Designing a minibinder for a NIPSNAP family protein

The target is a NIPSNAP family protein from Alphaproteobacteria.

Target sequence: MTGVIEIRSYELKANAQAAFEALFLEEVTPLLAAWGHQIVFAGRSLHGDDSFVLIRAYDSEDHRRTSQDSFYASDDWRSGPPEALLSMIDRFTSGVLPITDGTLALWQGELSEASSSQTIARE

Starting binder: MDRLLEEKKRKFLSIARRILRDDPDEADDIEDAVGGIDDPRPFYRYAIRELRDLEEEYPDDPDLLELRRLFQF

Modelled complex:
């Protein structure tokens, strides 16, 4: 097992999606990146209007735990948008899955190029 | 009724009382302050400020880690 991915699914308060997404992408994403978190996906779920999904990748479960604990303890996070962001969340759930580098690369959008090549090869 | 807010308030107070086991009057003051807050944004503002105070007073308390995790997303 070479790494882990965390999929966190948010249910947001009514009518909060646009404000949450804007705050997240504008202010939270740069903070996470500055703290070394690899963001695989951040955006609305296609299933619902009051939703958001955050997918992060880490080298191990220990790396995930310590990286998140360090970030949430930081003055960068506490001086940023914690009150506004947290107040828009109704609830969230998380799943943590093992992932290989090859699977992660496929998630990050290489499937459409591989599908085109694969279709040609089949013919 | 904001279910997440009430859960967060309950957990915050529970952890704070464990940290403040030798100063129950301060824990009572925190409970009174939190009880007067009905909206998430002022709650998180108060609770983060209080977390910083607890970190200064009890820097080695292992329950601080659980308290910090309360403010994750």
């Amino acid at each position: 097992m070479t790494g882990v991915i965390e999929i966190r699914s948010y249910e947001l308060k009514a009518n909060a999606q646009a404000a949450f997404e804007a705050l997240f992408l504008e202010e939270v994403t740069p903070l996470l990146a500055a703290w070394g978190h690899q963001i695989v996906f951040a955006g609305r779920s296609l299933h619902g209007d009051d939703s958001f999904v955050l997918i992060r990748a880490y080298d191990s479960e220990d790396h995930r735990r310590t990286s998140q604990d360090s970030f949430y303890a930081s003055d960068d996070w506490r001086s940023g948008p914690p009150e506004a962001l947290l107040s828009m969340i109704d609830r969230f759930t998380s799943g943590v899955l093992p992932i290989t580098d090859g699977t992660l690369a496929l998630w990050q959008g290489e499937l459409s190029e591989a599908s085109s090549s694969q279709t040609i090869a089949r013919e | 009724m904001d279910r997440l807010l009430e859960e967060k308030k309950r957990k915050f107070l529970s952890i704070a009382r464990r940290i403040l086991r030798d100063d129950p009057d301060e824990a009572d003051d925190i409970e009174d302050a939190v009880g007067g807050i009905d909206d998430p944004r002022p709650f998180y503002r108060y609770a983060i400020r209080e977390l910083r105070d607890l970190e200064e007073e009890y820097p080695d308390d292992p329950d601080l880690l659980e308290l910090r995790r309360l403010f994750q997303f």

All structures and binding effects here are computed estimates, and none has been tested by experiment.

1. Q: The starting binder is the first template, the design to beat. Its Glu6, in helix 1, has no steady target contact, and Pro40, in helix 3, rests against target Ser87. Do E6R and P40A impair binding? A: No, they improve predicted binding, and both enter the template. Arg6 makes no steady contact, Ala40 still meets Ser87, and the backbone of binder Phe73 gains a hydrogen bond to target Arg56. Neither edit can be credited alone.

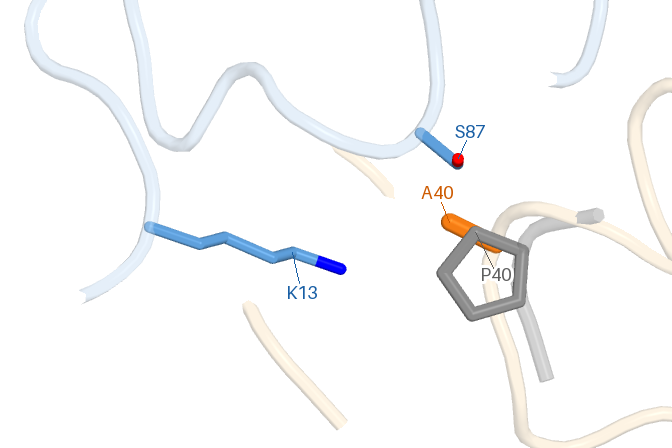
P40A with target Lys13 and Ser87, showing the old side chain in gray, the new one in orange and target residues in blue. Here and below, any dashes link polar atoms that lie close in one sampled model; a bond that most other predictions lack is treated as absent in the text.

2. Q: Binder Leu51 lies against target Arg78, while Arg69, in helix 4, forms a salt bridge with target Asp69 near target Arg65. Is binding worse or better with L51N and R69Y? A: Far worse, by prediction. Asn51 loses touch with the target. Tyr69 hydrogen-bonds to Asp69 and contacts target Tyr72, but being neutral, it probably cannot replace the charge pair. Either edit could contribute.

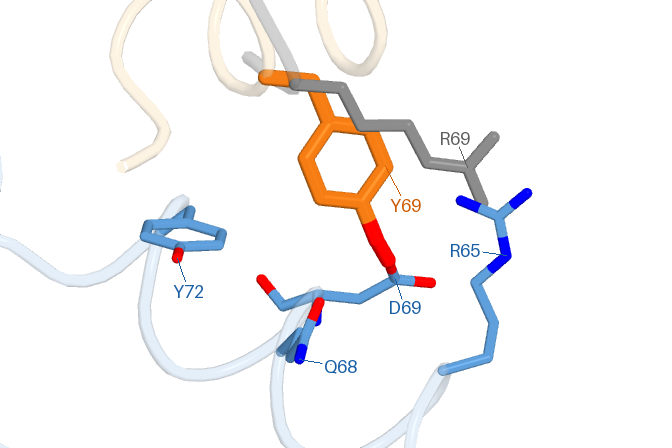
R69Y with target Arg65, Gln68, Asp69 and Tyr72.

3. Q: Binder Leu51 contacts target Arg78, and the terminal Phe73 sits among target Phe24, Val28, Leu32, Leu54, Phe71, Tyr72, Trp77 and Leu85. Does the L51R and F73R variant outperform the template? A: No, it is predicted to underperform badly, with no reliable bound structure. Burying a charge in that hydrophobic pocket is a likely cost, and Arg51 might also repel Arg78.

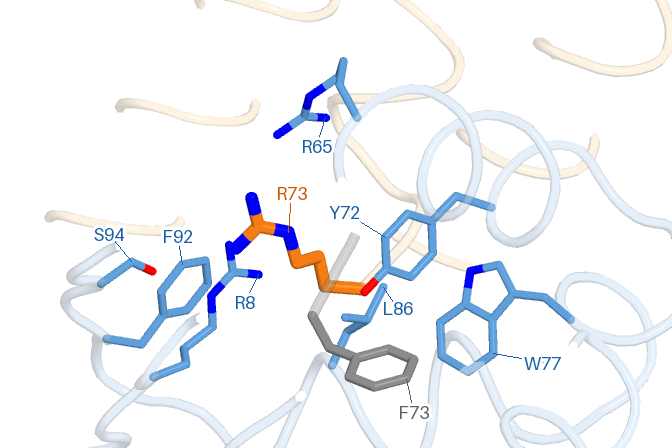
F73R, laid onto the earlier design's pose, with target Arg8, Arg65, Tyr72, Trp77, Leu86, Phe92 and Ser94.

4. Q: Binder Asp2 lies near the like-charged target Asp90, and the backbone of binder Phe71 hydrogen-bonds to target Trp77. Do D2N and F71Y impair binding? A: Yes, predicted binding is greatly impaired. Asn2 meets target Lys13, while Tyr71 only grazes target Tyr72, Trp77 and Leu86, without the hydrogen bond. The added hydroxyl may unsettle the binder's tail, though the edits are not separated.

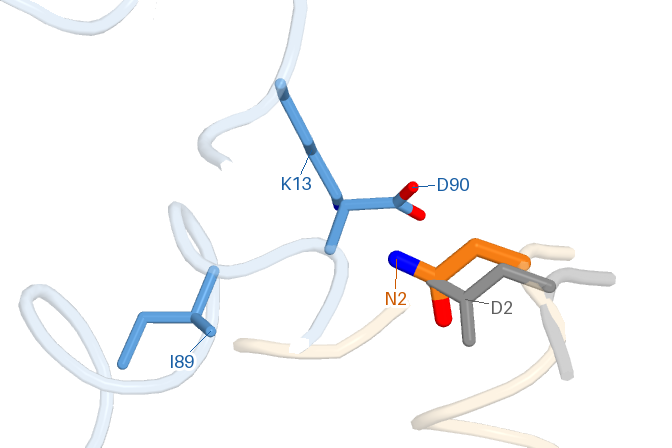
D2N with target Lys13, Ile89 and Asp90.

5. Q: Binder Asp2 is close to target Asp90, and Ile48, in helix 3, lies against target Arg78 and Pro82. Is binding worse or better with D2S and I48M? A: Better in the model, and both edits are kept. Ser2 just brushes Asp90, and Met48 retains both neighbors. Relief of repulsion or the fit of a more flexible side chain could explain the gain.

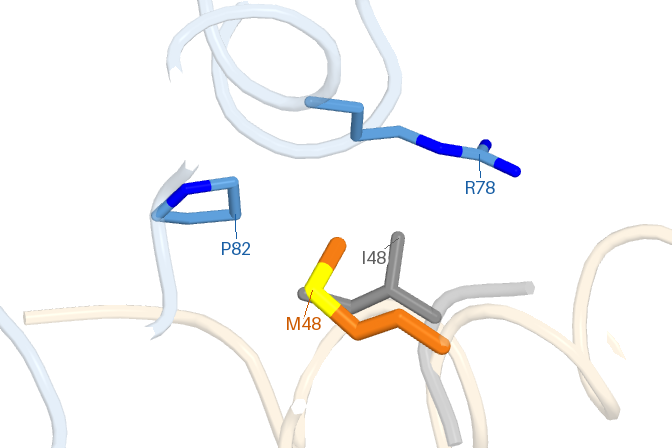
I48M with target Arg78 and Pro82.

6. Q: Binder Glu55 forms a salt bridge with target Arg78, and binder Arg68 touches target Ala73 close to that same positive charge. Does the E55D and R68A variant outperform the template? A: No, it is predicted to underperform. Asp55 keeps the bridge and Ala68 still touches Ala73, so the contacts do not explain the loss.

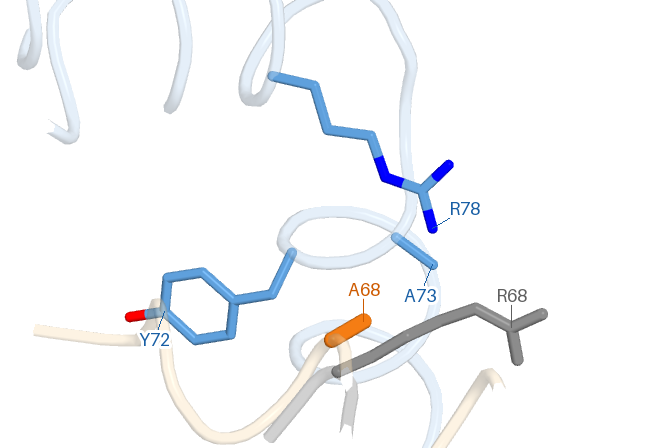
R68A with target Tyr72, Ala73 and Arg78.

7. Q: In the binder's tail, Gln72 hydrogen-bonds to target Arg8 and leans on target Tyr72. Does Q72M impair binding? A: Yes, modeled binding is impaired. Met72 stays against Tyr72 but loses the hydrogen bond, suggesting that this position benefits from a polar tip.

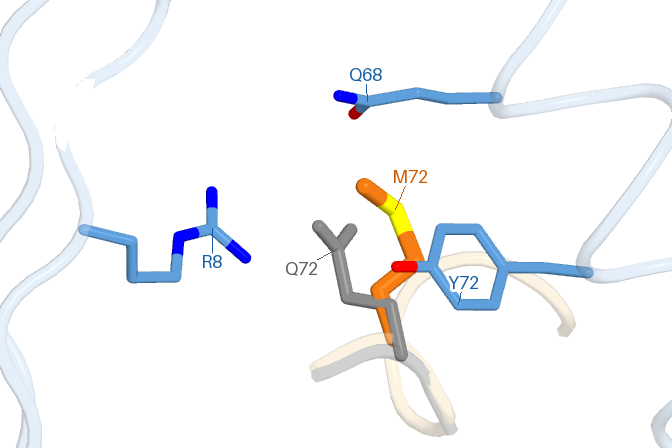
Q72M with target Arg8, Gln68 and Tyr72.

8. Q: Binder Ala40 touches target Ser87, and binder Phe71 has its backbone bond to target Trp77. Is binding worse or better with A40R and F71R? A: Far worse in the prediction, which finds no dependable binding arrangement. A long, charged side chain might crowd position 40 or disrupt the hydrophobic surroundings of position 71.

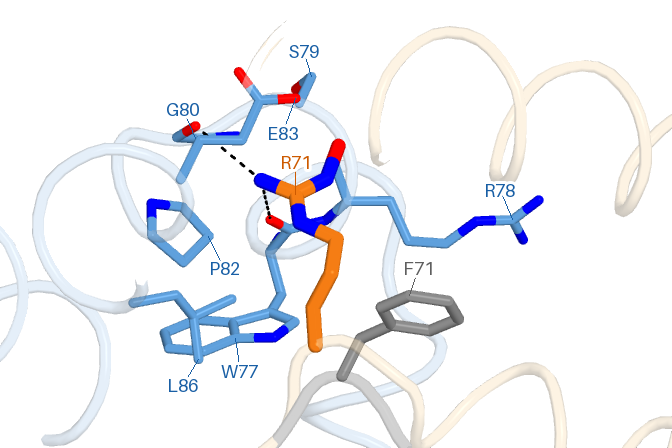
F71R with target Trp77, Arg78, Ser79, Gly80, Pro82, Glu83 and Leu86.

9. Q: Binder Phe43, in helix 3, makes no steady target contact. Does the F43W variant outperform the template? A: Yes, it is predicted to outperform, and Trp43 joins the template. It has no steady contact either, and binder Leu51 comes away from target Arg78. The contacts leave the gain unexplained; the larger ring may improve the binder's own packing.

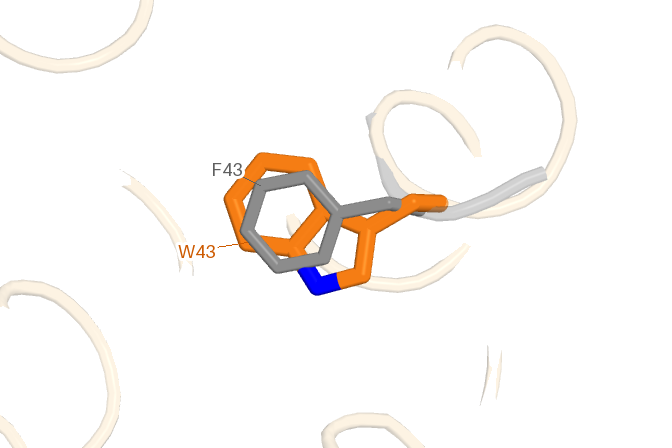
F43W, with no target residue close enough to be drawn.

10. Q: Binder Arg3, in helix 1, sits near the like-charged target Arg91. Does R3L impair binding? A: No; predicted binding is left about as it was, and the template keeps Arg3. Leu3 removes the charge but finds no steady partner, suggesting that this repulsion costs little.

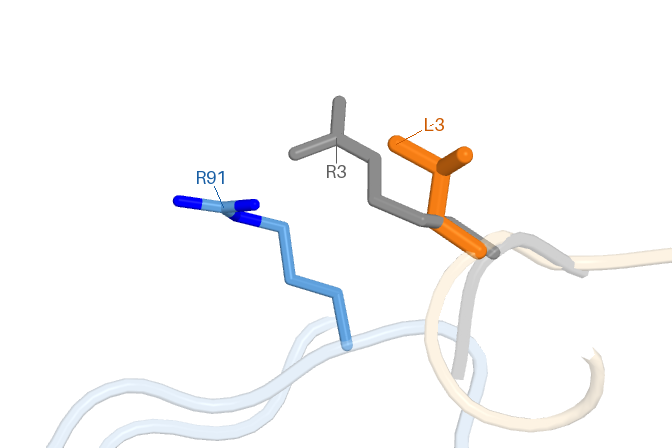
R3L with target Arg91.

11. Q: Binder Phe73 fills the hydrophobic pocket, its backbone hydrogen-bonded to target Arg8 and Tyr10. Is binding worse or better with F73I? A: Far worse, as computed. Ile73 still bonds to Arg8 and picks up target Phe20 and Ile89, but loses target Val28, Leu32, Leu54 and Phe71. Hydrophobicity alone seems insufficient: the ring's size and flat shape probably matter.

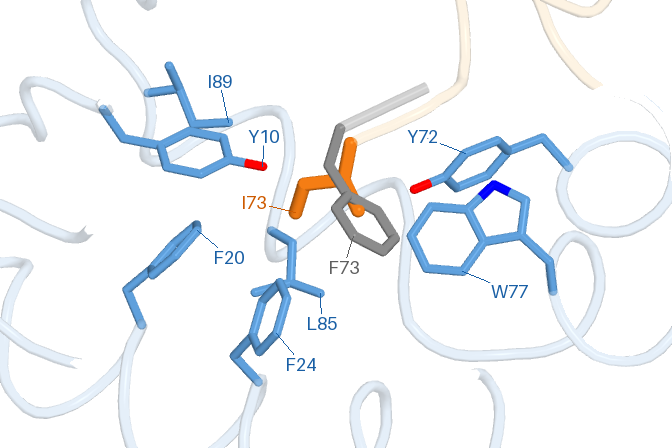
F73I with target Tyr10, Phe20, Phe24, Tyr72, Trp77, Leu85 and Ile89.

12. Q: Binder Arg68, in helix 4, touches target Ala73 and lies near target Arg78. Does the R68Q variant outperform the template? A: Yes, it outperforms in the model, and Gln68 is kept. It only skims Arg78. Elsewhere, binder Ser2 and Arg3 gain hydrogen bonds to the backbone of target Ile89 and Asp90, and Arg3 pairs with target Glu11. Less repulsion may help, although the candidate carrying R68A and E55D also removes this charge and fares worse.

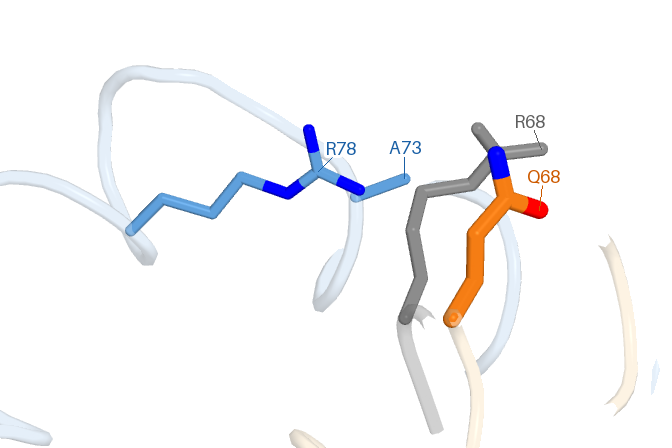
R68Q with target Ala73 and Arg78.

13. Q: Binder Leu65, in helix 4, makes only glancing contact with target Asp69. Does L65I impair binding? A: No; expected binding is essentially intact, and Leu65 stays. Ile65 makes the same light contact, as might be expected of a conservative swap at the interface's edge.

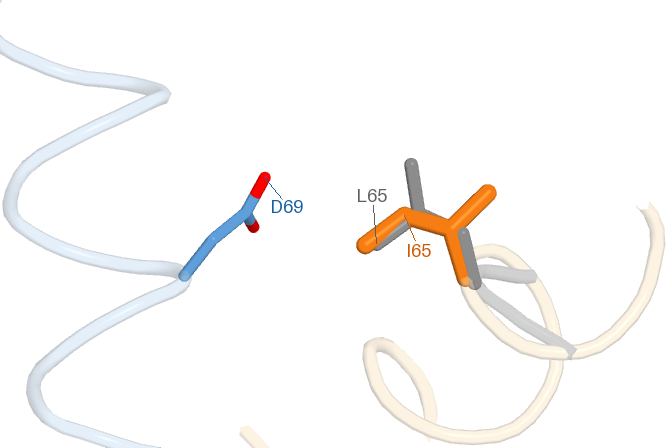
L65I with target Asp69.

14. Q: Binder Arg45 forms a salt bridge with target Glu83, and binder Arg69 forms one with target Asp69 while touching target Arg65. Is binding worse or better with R45H and R69S? A: Far worse, by prediction. His45 manages only a hydrogen bond to Glu83, Ser69 has no steady contact, and binder Arg41 also loses its bridge to Glu83. The missing charge pairs are the likely cause, with each edit's share unknown.

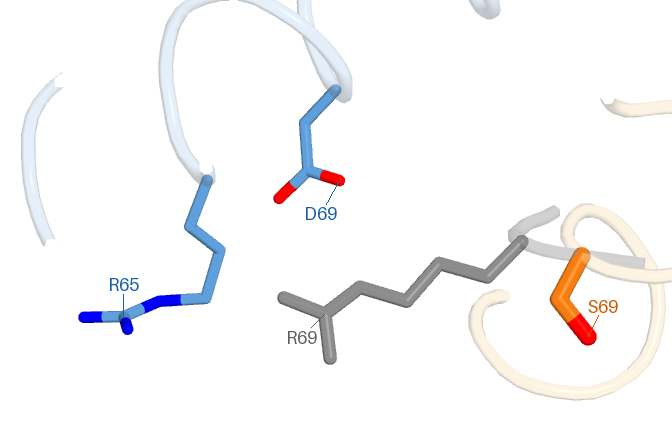
R69S with target Arg65 and Asp69.

15. Q: Binder Glu55 pairs with target Arg78, and binder Leu65 brushes target Asp69. Does the E55Y and L65H variant outperform the template? A: No, it is predicted to underperform by a wide margin. Neither new residue holds a steady contact, and binder Arg52 loses its salt bridge to target Asp75. Losing these neighboring charge pairs probably hurts, though His65 may contribute.

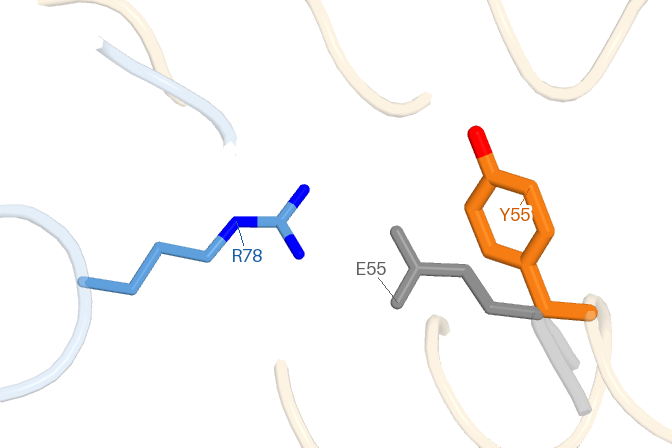
E55Y with target Arg78.

16. Q: Binder Glu55 pairs with target Arg78, and in this template Phe73 lies against target Pro82, Leu86 and Phe92. Do E55T and F73R impair binding? A: Yes, predicted binding is severely impaired, and no credible complex emerges. Thr55 cannot form a salt bridge, and Arg73 would bring a charge to a nonpolar surface. Either could be responsible.

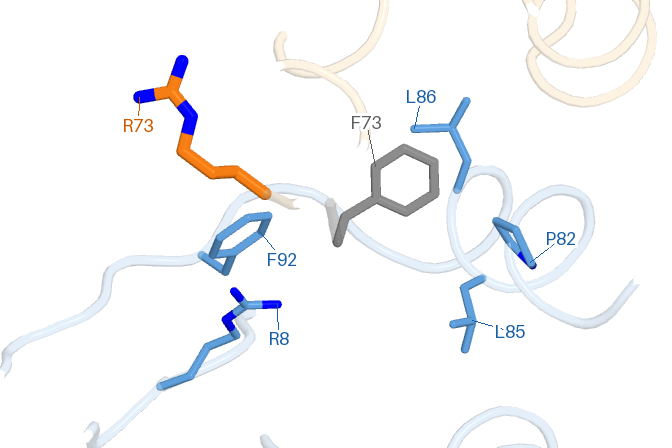
F73R, laid onto the earlier design's pose, with target Arg8, Pro82, Leu85, Leu86 and Phe92.

17. Q: Binder Ala40 sits against target Leu86 and Ser87. Is binding worse or better with A40Y? A: Far worse in the model. Tyr40 touches the same residues, but binder Ser2 loses target Ile89 and Asp90, and binder Leu4 loses Leu86. The bulky ring probably pushes the binder's N-terminal end out of place.

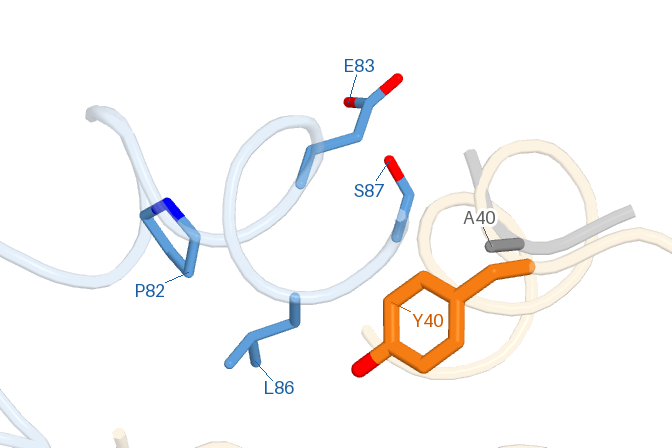
A40Y with target Pro82, Glu83, Leu86 and Ser87.

The best design is candidate 12, which carries D2S, E6R, P40A, F43W, I48M and R68Q. It is predicted to bind far better than the starting binder, with a confidently modeled interface.

Final binder: MSRLLREKKRKFLSIARRILRDDPDEADDIEDAVGGIDDARPWYRYAMRELRDLEEEYPDDPDLLELQRLFQF

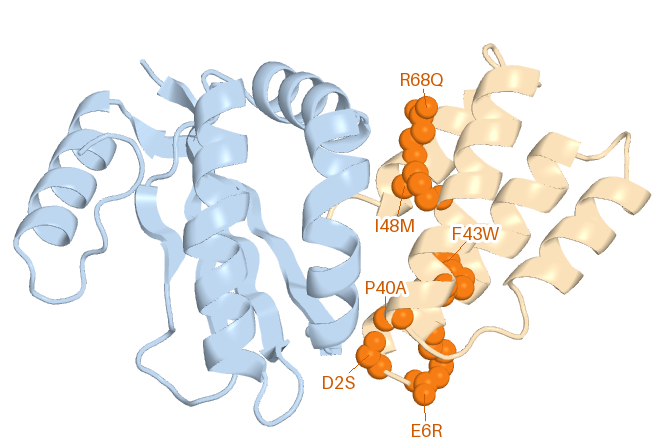
The whole final complex, with the target in pale blue, the binder in pale orange and side chains that differ from the start as orange spheres.

The predictions favor a hydrophobic center bordered by charge pairs. Binder position 73 does best as phenylalanine, although its modeled seat shifts from the pocket by target Trp77 and Leu85 to target Pro82, Leu86 and Phe92. Binder Leu4, Trp43 and Tyr44 also gather on Leu86, and Met48 lies against target Arg78. In the tail, the models favor Phe71, whose backbone bonds to target Trp77, and a polar Gln72.

Around this center, the predictions favor arginines at binder positions 41 and 45 for target Glu83, at 52 for Asp75 and at 69 for Asp69, with glutamate at 55 for Arg78. That evidence comes from final contacts and paired edits. They also favor a small residue at binder position 40, neutral glutamine at 68, and Ser2 and Arg3 along target Ile89 and Asp90. The changes to avoid, by these predictions, are bulk at 40, isoleucine or arginine at 73, methionine at 72, and edits that give up the salt bridges.